User: The target is 8-oxo-dGTP diphosphatase from Bacillaceae, possibly just one domain of it: MKGEAPVELWDIHDQKRRKTGQTVERGRPMAAGEYHIVVHVWIKNSRGEVFVTKRAPEKHFGGYWEGTGGSVTAGEDSYTGALREVKEEIGIDLQDASGSLEKSVCRAEFQDFMDVWVFQHDFKEEAVVLQQGEVREGRWVTRQELEAMVGENRLVPTLSYVQELF

The starting binder is an antibody Fv: VH: EVQLQESGPSLVKPSQTLSLTCSVTGDSIKNQHASWIRKFPGNKLEYMGYINYDDETYYHPSLKSRISITRDTSKNQYYLQLNSVTTEDTATYYCARGALEYWGQGTSVTVSS VL: DIVLTQSPATLSVTPGDSVSLSCRASQSVSAYLHWYQQKSHESPRLLIKYASQLVSGIPSRFSGSGSGTDFTLSINSVETEDFGMYFCQQDNSFPQTFGGGTKLEIK

Predicted complex (target, then binder):
């Protein structure tokens, strides 16, 4: 299906985060009271650095920095979606890494539940394989560098919660 | 207070290049993102493209072959260049900061022979 | 490109009236829908971001609602300073697009 992307489906959840049994195609509207799940994934190494990625220039907020993440697809849970998104975007396998769900928020305006995952994993930047058209660059930054990115408007603006994580 | 002000010619002939400047006062553009937007007669707004803090650019696909957005941080200015203009490029041109939270006053450009 | 359709094109009201302006997207933009006001001879001013978040310094009589494809800007008790053009804008998908606008004018 290289010429036409496969249809990406999301499991629909209700306001209490229970699966309804129905799905919705990405980009199709959901009814009021219907939600899907998104993950934001942050990786820390043993030096206390955080791995950040630069969004491809053609994307919304192109050139801004973030963690990794995306929508959880139909048939997977949040943890599985987090691992899949990291593997797809930066080529890193987190299945043996220690990870925790640090934040889960219902965002009614976005019709989603946002899960923020933090994983502990050491890897060299040379091991990274960036997804073309999605991620332009990835690197480790110190906490001070991350704070500077926030203060210099280099981090995606919807990531204000990051100050609470680190 | 941060202010953005567009400047440039108000009249450009068809097939020429439109060159506009956005002058920023009240803050450095070094770490900022900026966009160019235009408003056609009849109030239709079109996003043209952006330049980020490390000089990466992205352009609307319909303009990609003839648009250039640049900046000079020492002068605290952004620039728009639009090549091979036609009367369809007649519009008011705006520069805007970041996610379009701050806009310049706009500059009116007519393309006419 | 995502088309944003605003209705009505013109809304004539008396100060003190409460009004609602509609913006409909051709496909889901989630909550990535923003509202601007533009008065004559002025640049656009951001009023509401992310469908419903009131921008600091904007009067509380303005509010926004909606998600996905259908969005509403509401003004409770319109004041004379509110007359002008209102645009919605999406930045869920590139290129960012704008609605055609609603003109709010005095009756």
């Amino acid at each position: 299906m290289k010429g036409e992307a496969p249809v990406e489906l999301w499991d629909i959840h209700d306001q209490k985060r229970r699966k309804t049994g129905q799905t919705v195609e990405r980009g199709r509207p959901m009814a009021a009271g219907e939600y899907h799940i998104v993950v934001h994934v942050w990786i820390k190494n043993s030096r206390g650095e955080v791995f950040v990625t630069k969004r491809a220039p053609e994307k919304h907020f192109g050139g801004y920095w973030e963690g990794t993440g995306g929508s959880v697809t139909a048939g997977e849970d949040s943890y599985t979606g987090a691992l899949r998104e990291v593997k797809e975007e930066i080529g890193i396998d987190l299945q043996d890494a220690s990870g925790s769900l640090e934040k889960s928020v219902c965002r009614a305006e976005f019709q989603d539940f946002m899960d923020v995952w933090v994983f502990q994993h050491d890897f060299k930047e040379e091991a990274v394989v960036l997804q073309q058209g999605e991620v332009r660059e990835g690197r480790w930054v110190t906490r001070q560098e991350l704070e500077a990115m926030v203060g210099e408007n280099r981090l995606v603006p919807t990531l204000s919660y990051v100050q609470e994580l680190f | 207070e941060v202010q953005l002000q567009e400047s440039g010619p108000s009249l450009v002939k068809p097939s020429q290049t439109l060159s506009l400047t956005c002058s920023v006062t009240g803050d450095s553009i070094k770490n900022q993102h900026a966009s160019w937007i235009r408003k056609f007669p009849g109030n239709k707004l079109e996003y043209m493209g952006y330049i980020n803090y490390d000089d990466e650019t992205y352009y609307h696909p319909s303009l990609k072959s003839r648009i250039s957005i640049t900046r000079d941080t020492s002068k605290n200015q952004y620039y728009l260049q639009l090549n091979s203009v036609t009367t369809e490029d007649t519009a008011t041109y705006y520069c805007a900061r970041g996610a379009l939270e701050y806009w310049g006053q706009g500059t009116s450009v007519t393309v006419s022979s | 490109d995502i088309v944003l359709t605003q209705s009505p094109a013109t809304l004539s009201v008396t100060p003190g009236d409460s009004v609602s302006l509609s913006c409909r997207a051709s496909q889901s933009v989630s909550a990535y829908l923003h509202w601007y006001q533009q008065k004559s001879h002025e640049s656009p001013r951001l009023l509401i971001k992310y469908a419903s978040q009131l921008v600091s310094g904007i009067p509380s009589r303005f509010s926004g609602s909606g998600s996905g494809t259908d969005f509403t800007l509401s003004i409770n008790s319109v004041e004379t300073e509110d007359f002008g053009m209102y645009f919605c804008q999406q930045d869920n998908s590139f290129p960012q697009t704008f609605g055609g606008g609603t003109k709010l004018e005095i009756k």

Where does it sit?

Expert: VH faces the target's strand residues Lys54, Tyr64 and Arg136, the loop from Pro57 to Gly62, and Glu152 and Arg154. VL reaches target Gly27, Pro29 and the stretch from Glu109 to Gln111. Numbering runs sequentially along each chain and follows no antibody scheme. All structures and binding effects here are computed rather than measured, and may be mistaken.

User: Call the best design so far the parent. The first round is VH Asp54Trp, in CDR-H2, where the aspartate forms a salt bridge with target Lys54. True or false: the variant binds less tightly than the parent.

Expert: True, it is predicted to bind far less tightly. No reliable pose emerges, so the new contacts are unknown. Losing the charge pair and adding bulk could both contribute. Asp54 stays.

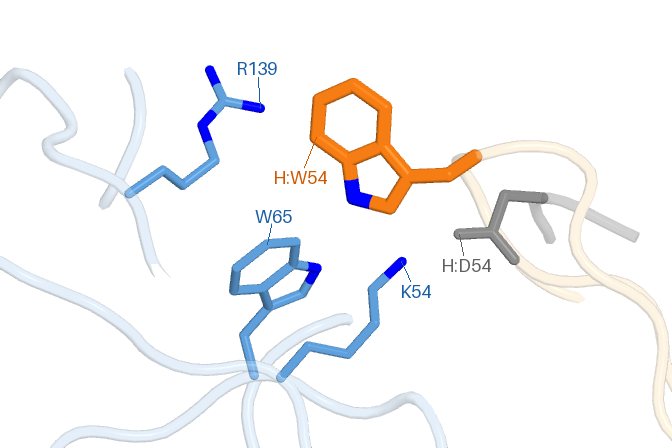
VH Asp54Trp, with the old side chain gray, the new one orange, and target Lys54, Trp65 and Arg139 blue. Each close-up shows one of several predicted models, with close polar atoms joined by dashes; only those that persist from model to model count as bonds in the text.

User: VH Tyr53, in CDR-H2, hydrogen-bonds to target Trp65 and rests against Arg154. Does binding survive Tyr53Val intact?

Expert: Yes, and predicted binding improves. Valine loses the hydrogen bond and only grazes target Arg154, so the contacts don't explain the gain. Perhaps a smaller residue fits more easily. This variant becomes the parent.

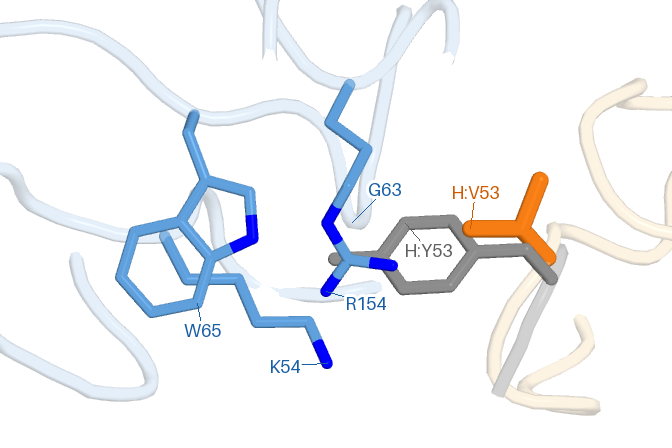
VH Tyr53Val beside target Lys54, Gly63, Trp65 and Arg154.

User: VL Phe94, in CDR-L3, just brushes target Glu58. Rank Phe94Met against the parent: which binds more strongly?

Expert: The variant appears stronger in the prediction. Methionine lies against target Lys59 and His60, probably because a flexible chain follows this loop better than a rigid ring. Meanwhile, packing against target Pro57 passes from VH Tyr58 to VH Glu56. Met94 is carried forward.

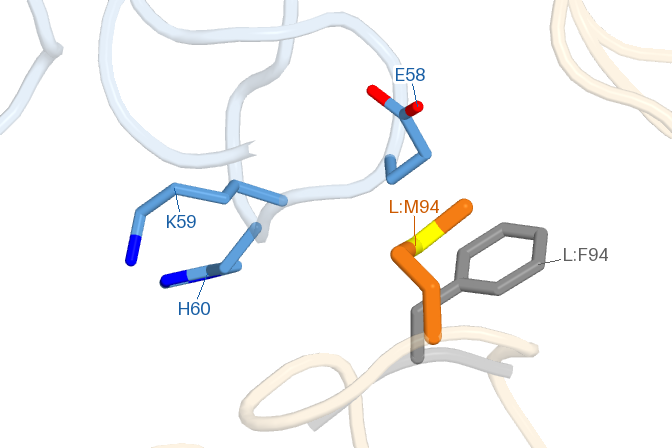
VL Phe94Met with target Glu58, Lys59 and His60.

User: VL Asn92, also in CDR-L3, has only glancing contact with target His60. True or false: Asn92Leu binds less tightly than the parent.

Expert: False; modelled binding is roughly equal. Leucine likewise skims target His60, which suggests the extra hydrophobic surface finds little to cover. Elsewhere, VH Tyr58 settles against target Glu58 and VL Gln53 hydrogen-bonds to target Glu109, without evident benefit. The parent is unchanged.

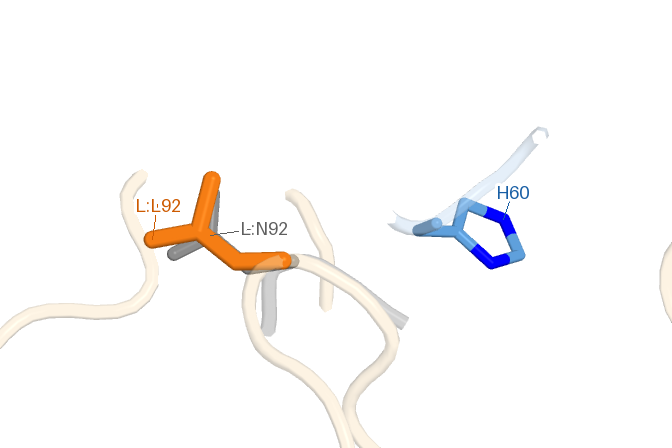
VL Asn92Leu next to target His60.

User: VH Tyr58, in CDR-H2, now lightly touches target Pro57 and Glu58. Does binding survive Tyr58Phe?

Expert: Yes, it is predicted to stay about the same. Phenylalanine leans on target Glu58, and VH Val53 gains contact with target Arg154. The hydroxyl seems dispensable, but with no clear gain the parent keeps tyrosine.

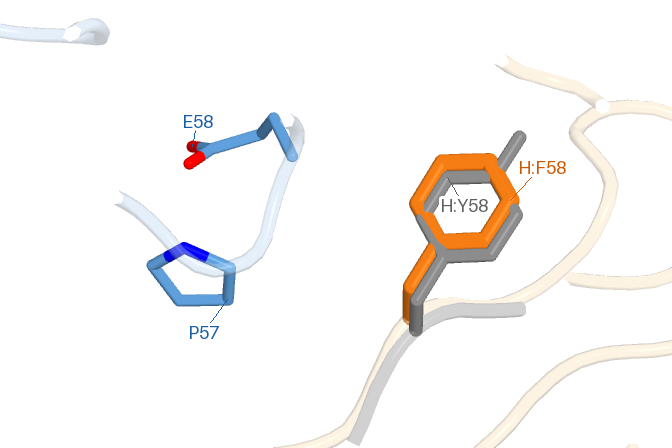
VH Tyr58Phe with target Pro57 and Glu58.

User: VL Tyr32, in CDR-L1, sits against target Phe110. Which binds more strongly, Tyr32Arg or the parent?

Expert: The parent, by a wide predicted margin. Arginine makes only faint contact with target His60, Phe61 and Phe110. This aromatic patch probably suits a ring better than a flexible, charged group that is costly to take out of water. The edit is dropped.

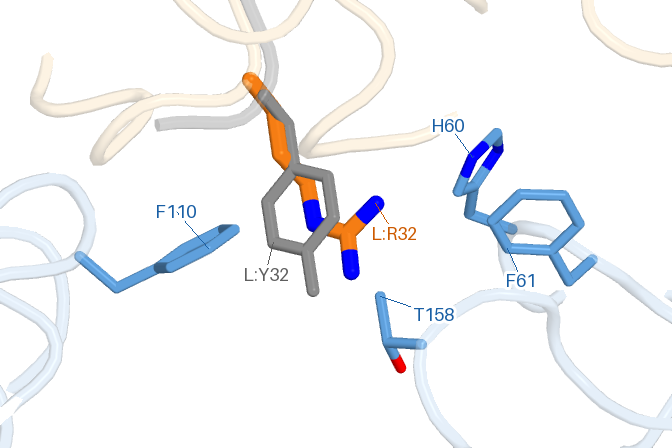
VL Tyr32Arg among target His60, Phe61, Phe110 and Thr158.

User: VH Asn31, in CDR-H1, rests on target Glu152. True or false: Asn31Asp loosens binding.

Expert: False; computed binding is about level with the parent's. Aspartate forms a salt bridge with target Arg154 but also sits near the negative Glu152, so attraction and repulsion may cancel. VH Val53 also meets target Arg154 more closely. Asn31 remains.

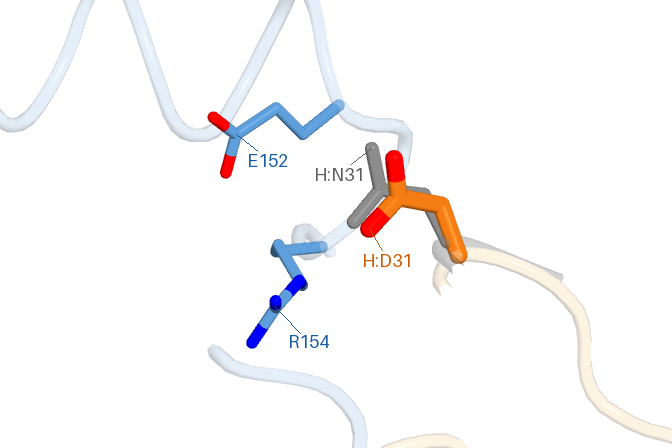
VH Asn31Asp with target Glu152 and Arg154.

User: VH Tyr50, in CDR-H2, hydrogen-bonds to the backbone of target Pro57 and Gly62 and lies against that glycine. Does binding survive Tyr50Val intact?

Expert: Yes, essentially intact in the prediction, although valine makes no consistent target contact. The contacts don't explain this tolerance, though hydrogen bonds can add little when they merely replace bonds to water. The parent retains tyrosine.

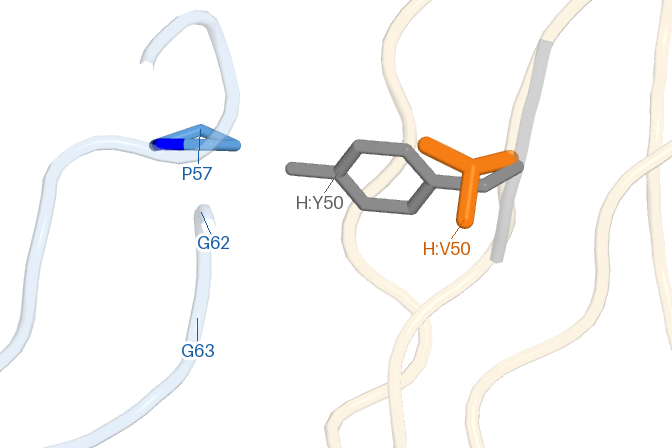
VH Tyr50Val beside target Pro57, Gly62 and Gly63.

User: Return to VL Tyr32 and its contact with target Phe110. How does Tyr32Asn rank against the parent?

Expert: The parent is expected to bind more strongly. Asparagine scarcely reaches target Phe110, and VH Glu56 loses its packing against target Pro57. Since a neutral replacement also costs something, arginine's charge was probably only part of the problem, and the ring itself seems to matter. Tyr32 stays.

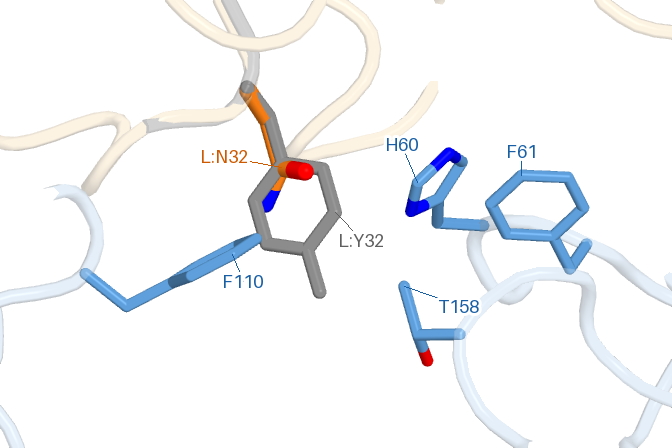
VL Tyr32Asn with target His60, Phe61, Phe110 and Thr158.

User: VL Tyr50, in CDR-L2, skims target Phe61, Glu109, Phe110, Pro157 and Thr158. True or false: Tyr50Glu binds less tightly than the parent.

Expert: True, predicted binding weakens. Glutamate brushes only target Phe110 and Thr158. VL Tyr32 gains packing against target Phe61 and VH Tyr58 against target Glu58, while VH Glu56 loses it at target Pro57. The ring's light contacts may add up, and an acid probably suits this largely nonpolar patch near target Glu109 poorly. The edit is left out.

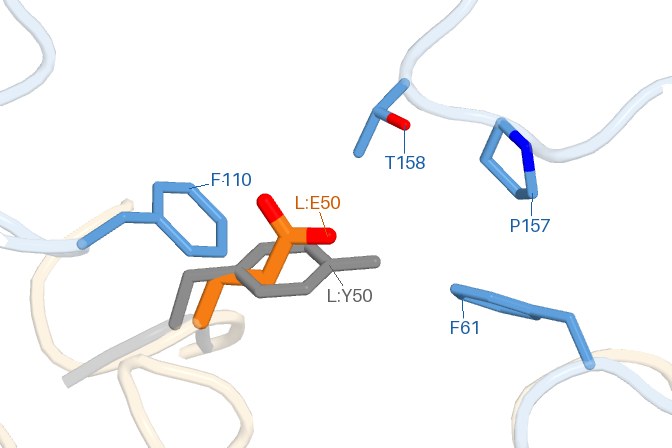
VL Tyr50Glu near target Phe61, Phe110, Pro157 and Thr158.

User: In the current parent, VH Asp54 forms salt bridges with target Lys54 and Arg154. Does binding survive Asp54Tyr?

Expert: No, modelled binding weakens sharply. Tyrosine lies against target Lys54 and hydrogen-bonds to Trp65, but the salt bridges vanish and the pose shifts. VH Tyr50 and Glu56 lose packing against target Gly62 and Pro57 respectively, and VL Ser28 loses its backbone hydrogen bond to target Gly27. Together with the tryptophan result, this suggests that the basic patch needs a compact acid. Asp54 is retained.

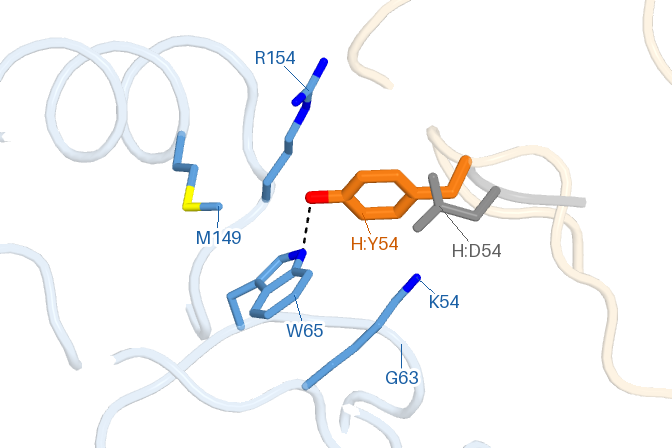
VH Asp54Tyr with target Lys54, Gly63, Trp65, Met149 and Arg154.

User: VL Ser28, in CDR-L1, nestles against target Gly27, and their backbones share a hydrogen bond. Which binds more strongly, Ser28Asp or the parent?

Expert: Neither; they look equivalent in the prediction. Aspartate preserves the same contacts, plausibly because a bond between backbones depends little on the side chain. The parent keeps serine.

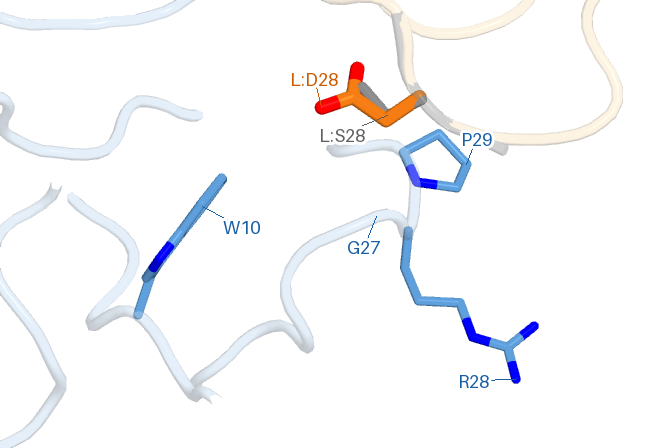
VL Ser28Asp beside target Trp10, Gly27, Arg28 and Pro29.

User: VH Ala99, in CDR-H3, has no consistent contact with the target. True or false: Ala99Leu binds less tightly than the parent.

Expert: False; it is predicted to bind more tightly. Leucine reaches target Phe61, and VH Tyr58 settles against target Glu58. The longer hydrophobic side chain likely covers aromatic surface that alanine cannot reach. Leu99 joins the parent.

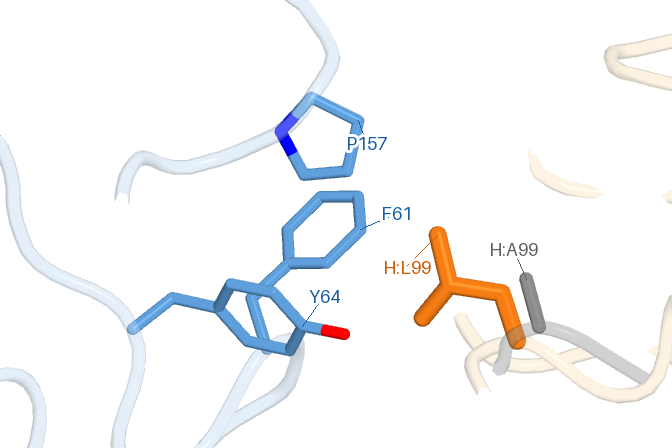
VH Ala99Leu with target Phe61, Tyr64 and Pro157.

User: VH His33, in CDR-H1, lies against target Gly63 and Tyr64. Does binding survive His33Ile intact?

Expert: No, computed binding weakens. Isoleucine keeps the contact with target Tyr64 but loses Gly63. The flat histidine ring may fit this strand better than a branched chain does. His33 stays.

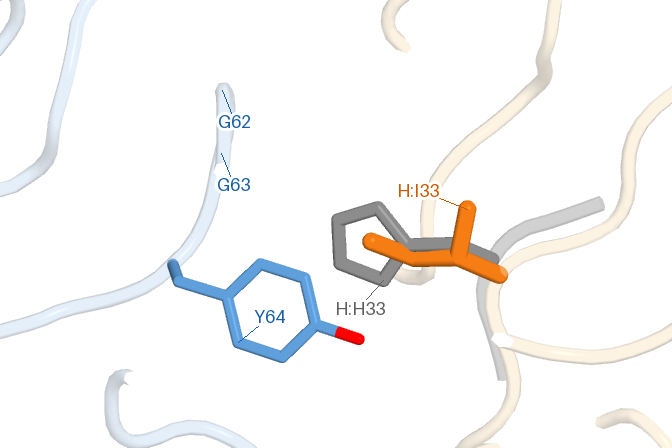
VH His33Ile beside target Gly62, Gly63 and Tyr64.

User: Which design comes out best overall?

Expert: The one combining VH Tyr53Val, VH Ala99Leu and VL Phe94Met. Its interface is modelled with confidence, and its predicted binding is far better than the starting design's.

Its sequence is: VH: EVQLQESGPSLVKPSQTLSLTCSVTGDSIKNQHASWIRKFPGNKLEYMGYINVDDETYYHPSLKSRISITRDTSKNQYYLQLNSVTTEDTATYYCARGLLEYWGQGTSVTVSS VL: DIVLTQSPATLSVTPGDSVSLSCRASQSVSAYLHWYQQKSHESPRLLIKYASQLVSGIPSRFSGSGSGTDFTLSINSVETEDFGMYFCQQDNSMPQTFGGGTKLEIK

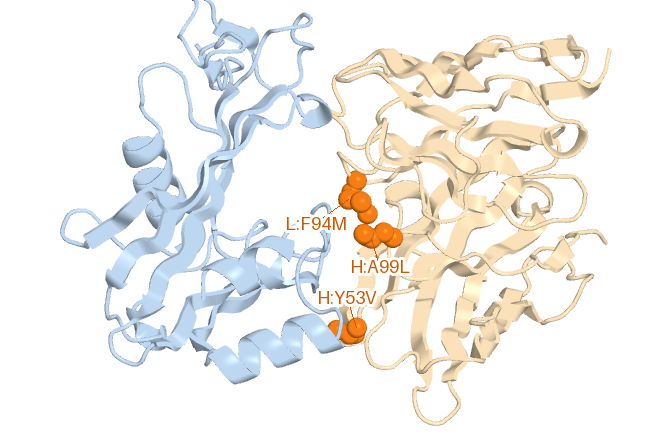
The whole final complex, with the target pale blue, the binder pale orange, and side chains that differ from the start as orange spheres.

User: What does this target want from a binder?

Expert: The predictions favor acids facing its basic patch: VH Asp54 pairs with target Lys54 and Arg154, and VH Glu56, which no round tests, pairs with target Lys54 and Arg136. Around target His60, Phe61 and Phe110, they favor rings and hydrophobic side chains, namely VL Tyr32, VL Tyr50 and VH Leu99. They also prefer flat histidine at VH 33, smaller valine at VH 53, and flexible methionine at VL 94, which rests on target Glu58 in the final model.

The edits tried at VH 31, 50 and 58 and at VL 28 and 92 hardly change predicted binding, so those positions appear to allow some freedom. The predictions argue against bulky aromatics at VH 54, a branched replacement such as isoleucine at VH 33, and charged or small polar residues in place of the tyrosines at VL 32 and 50.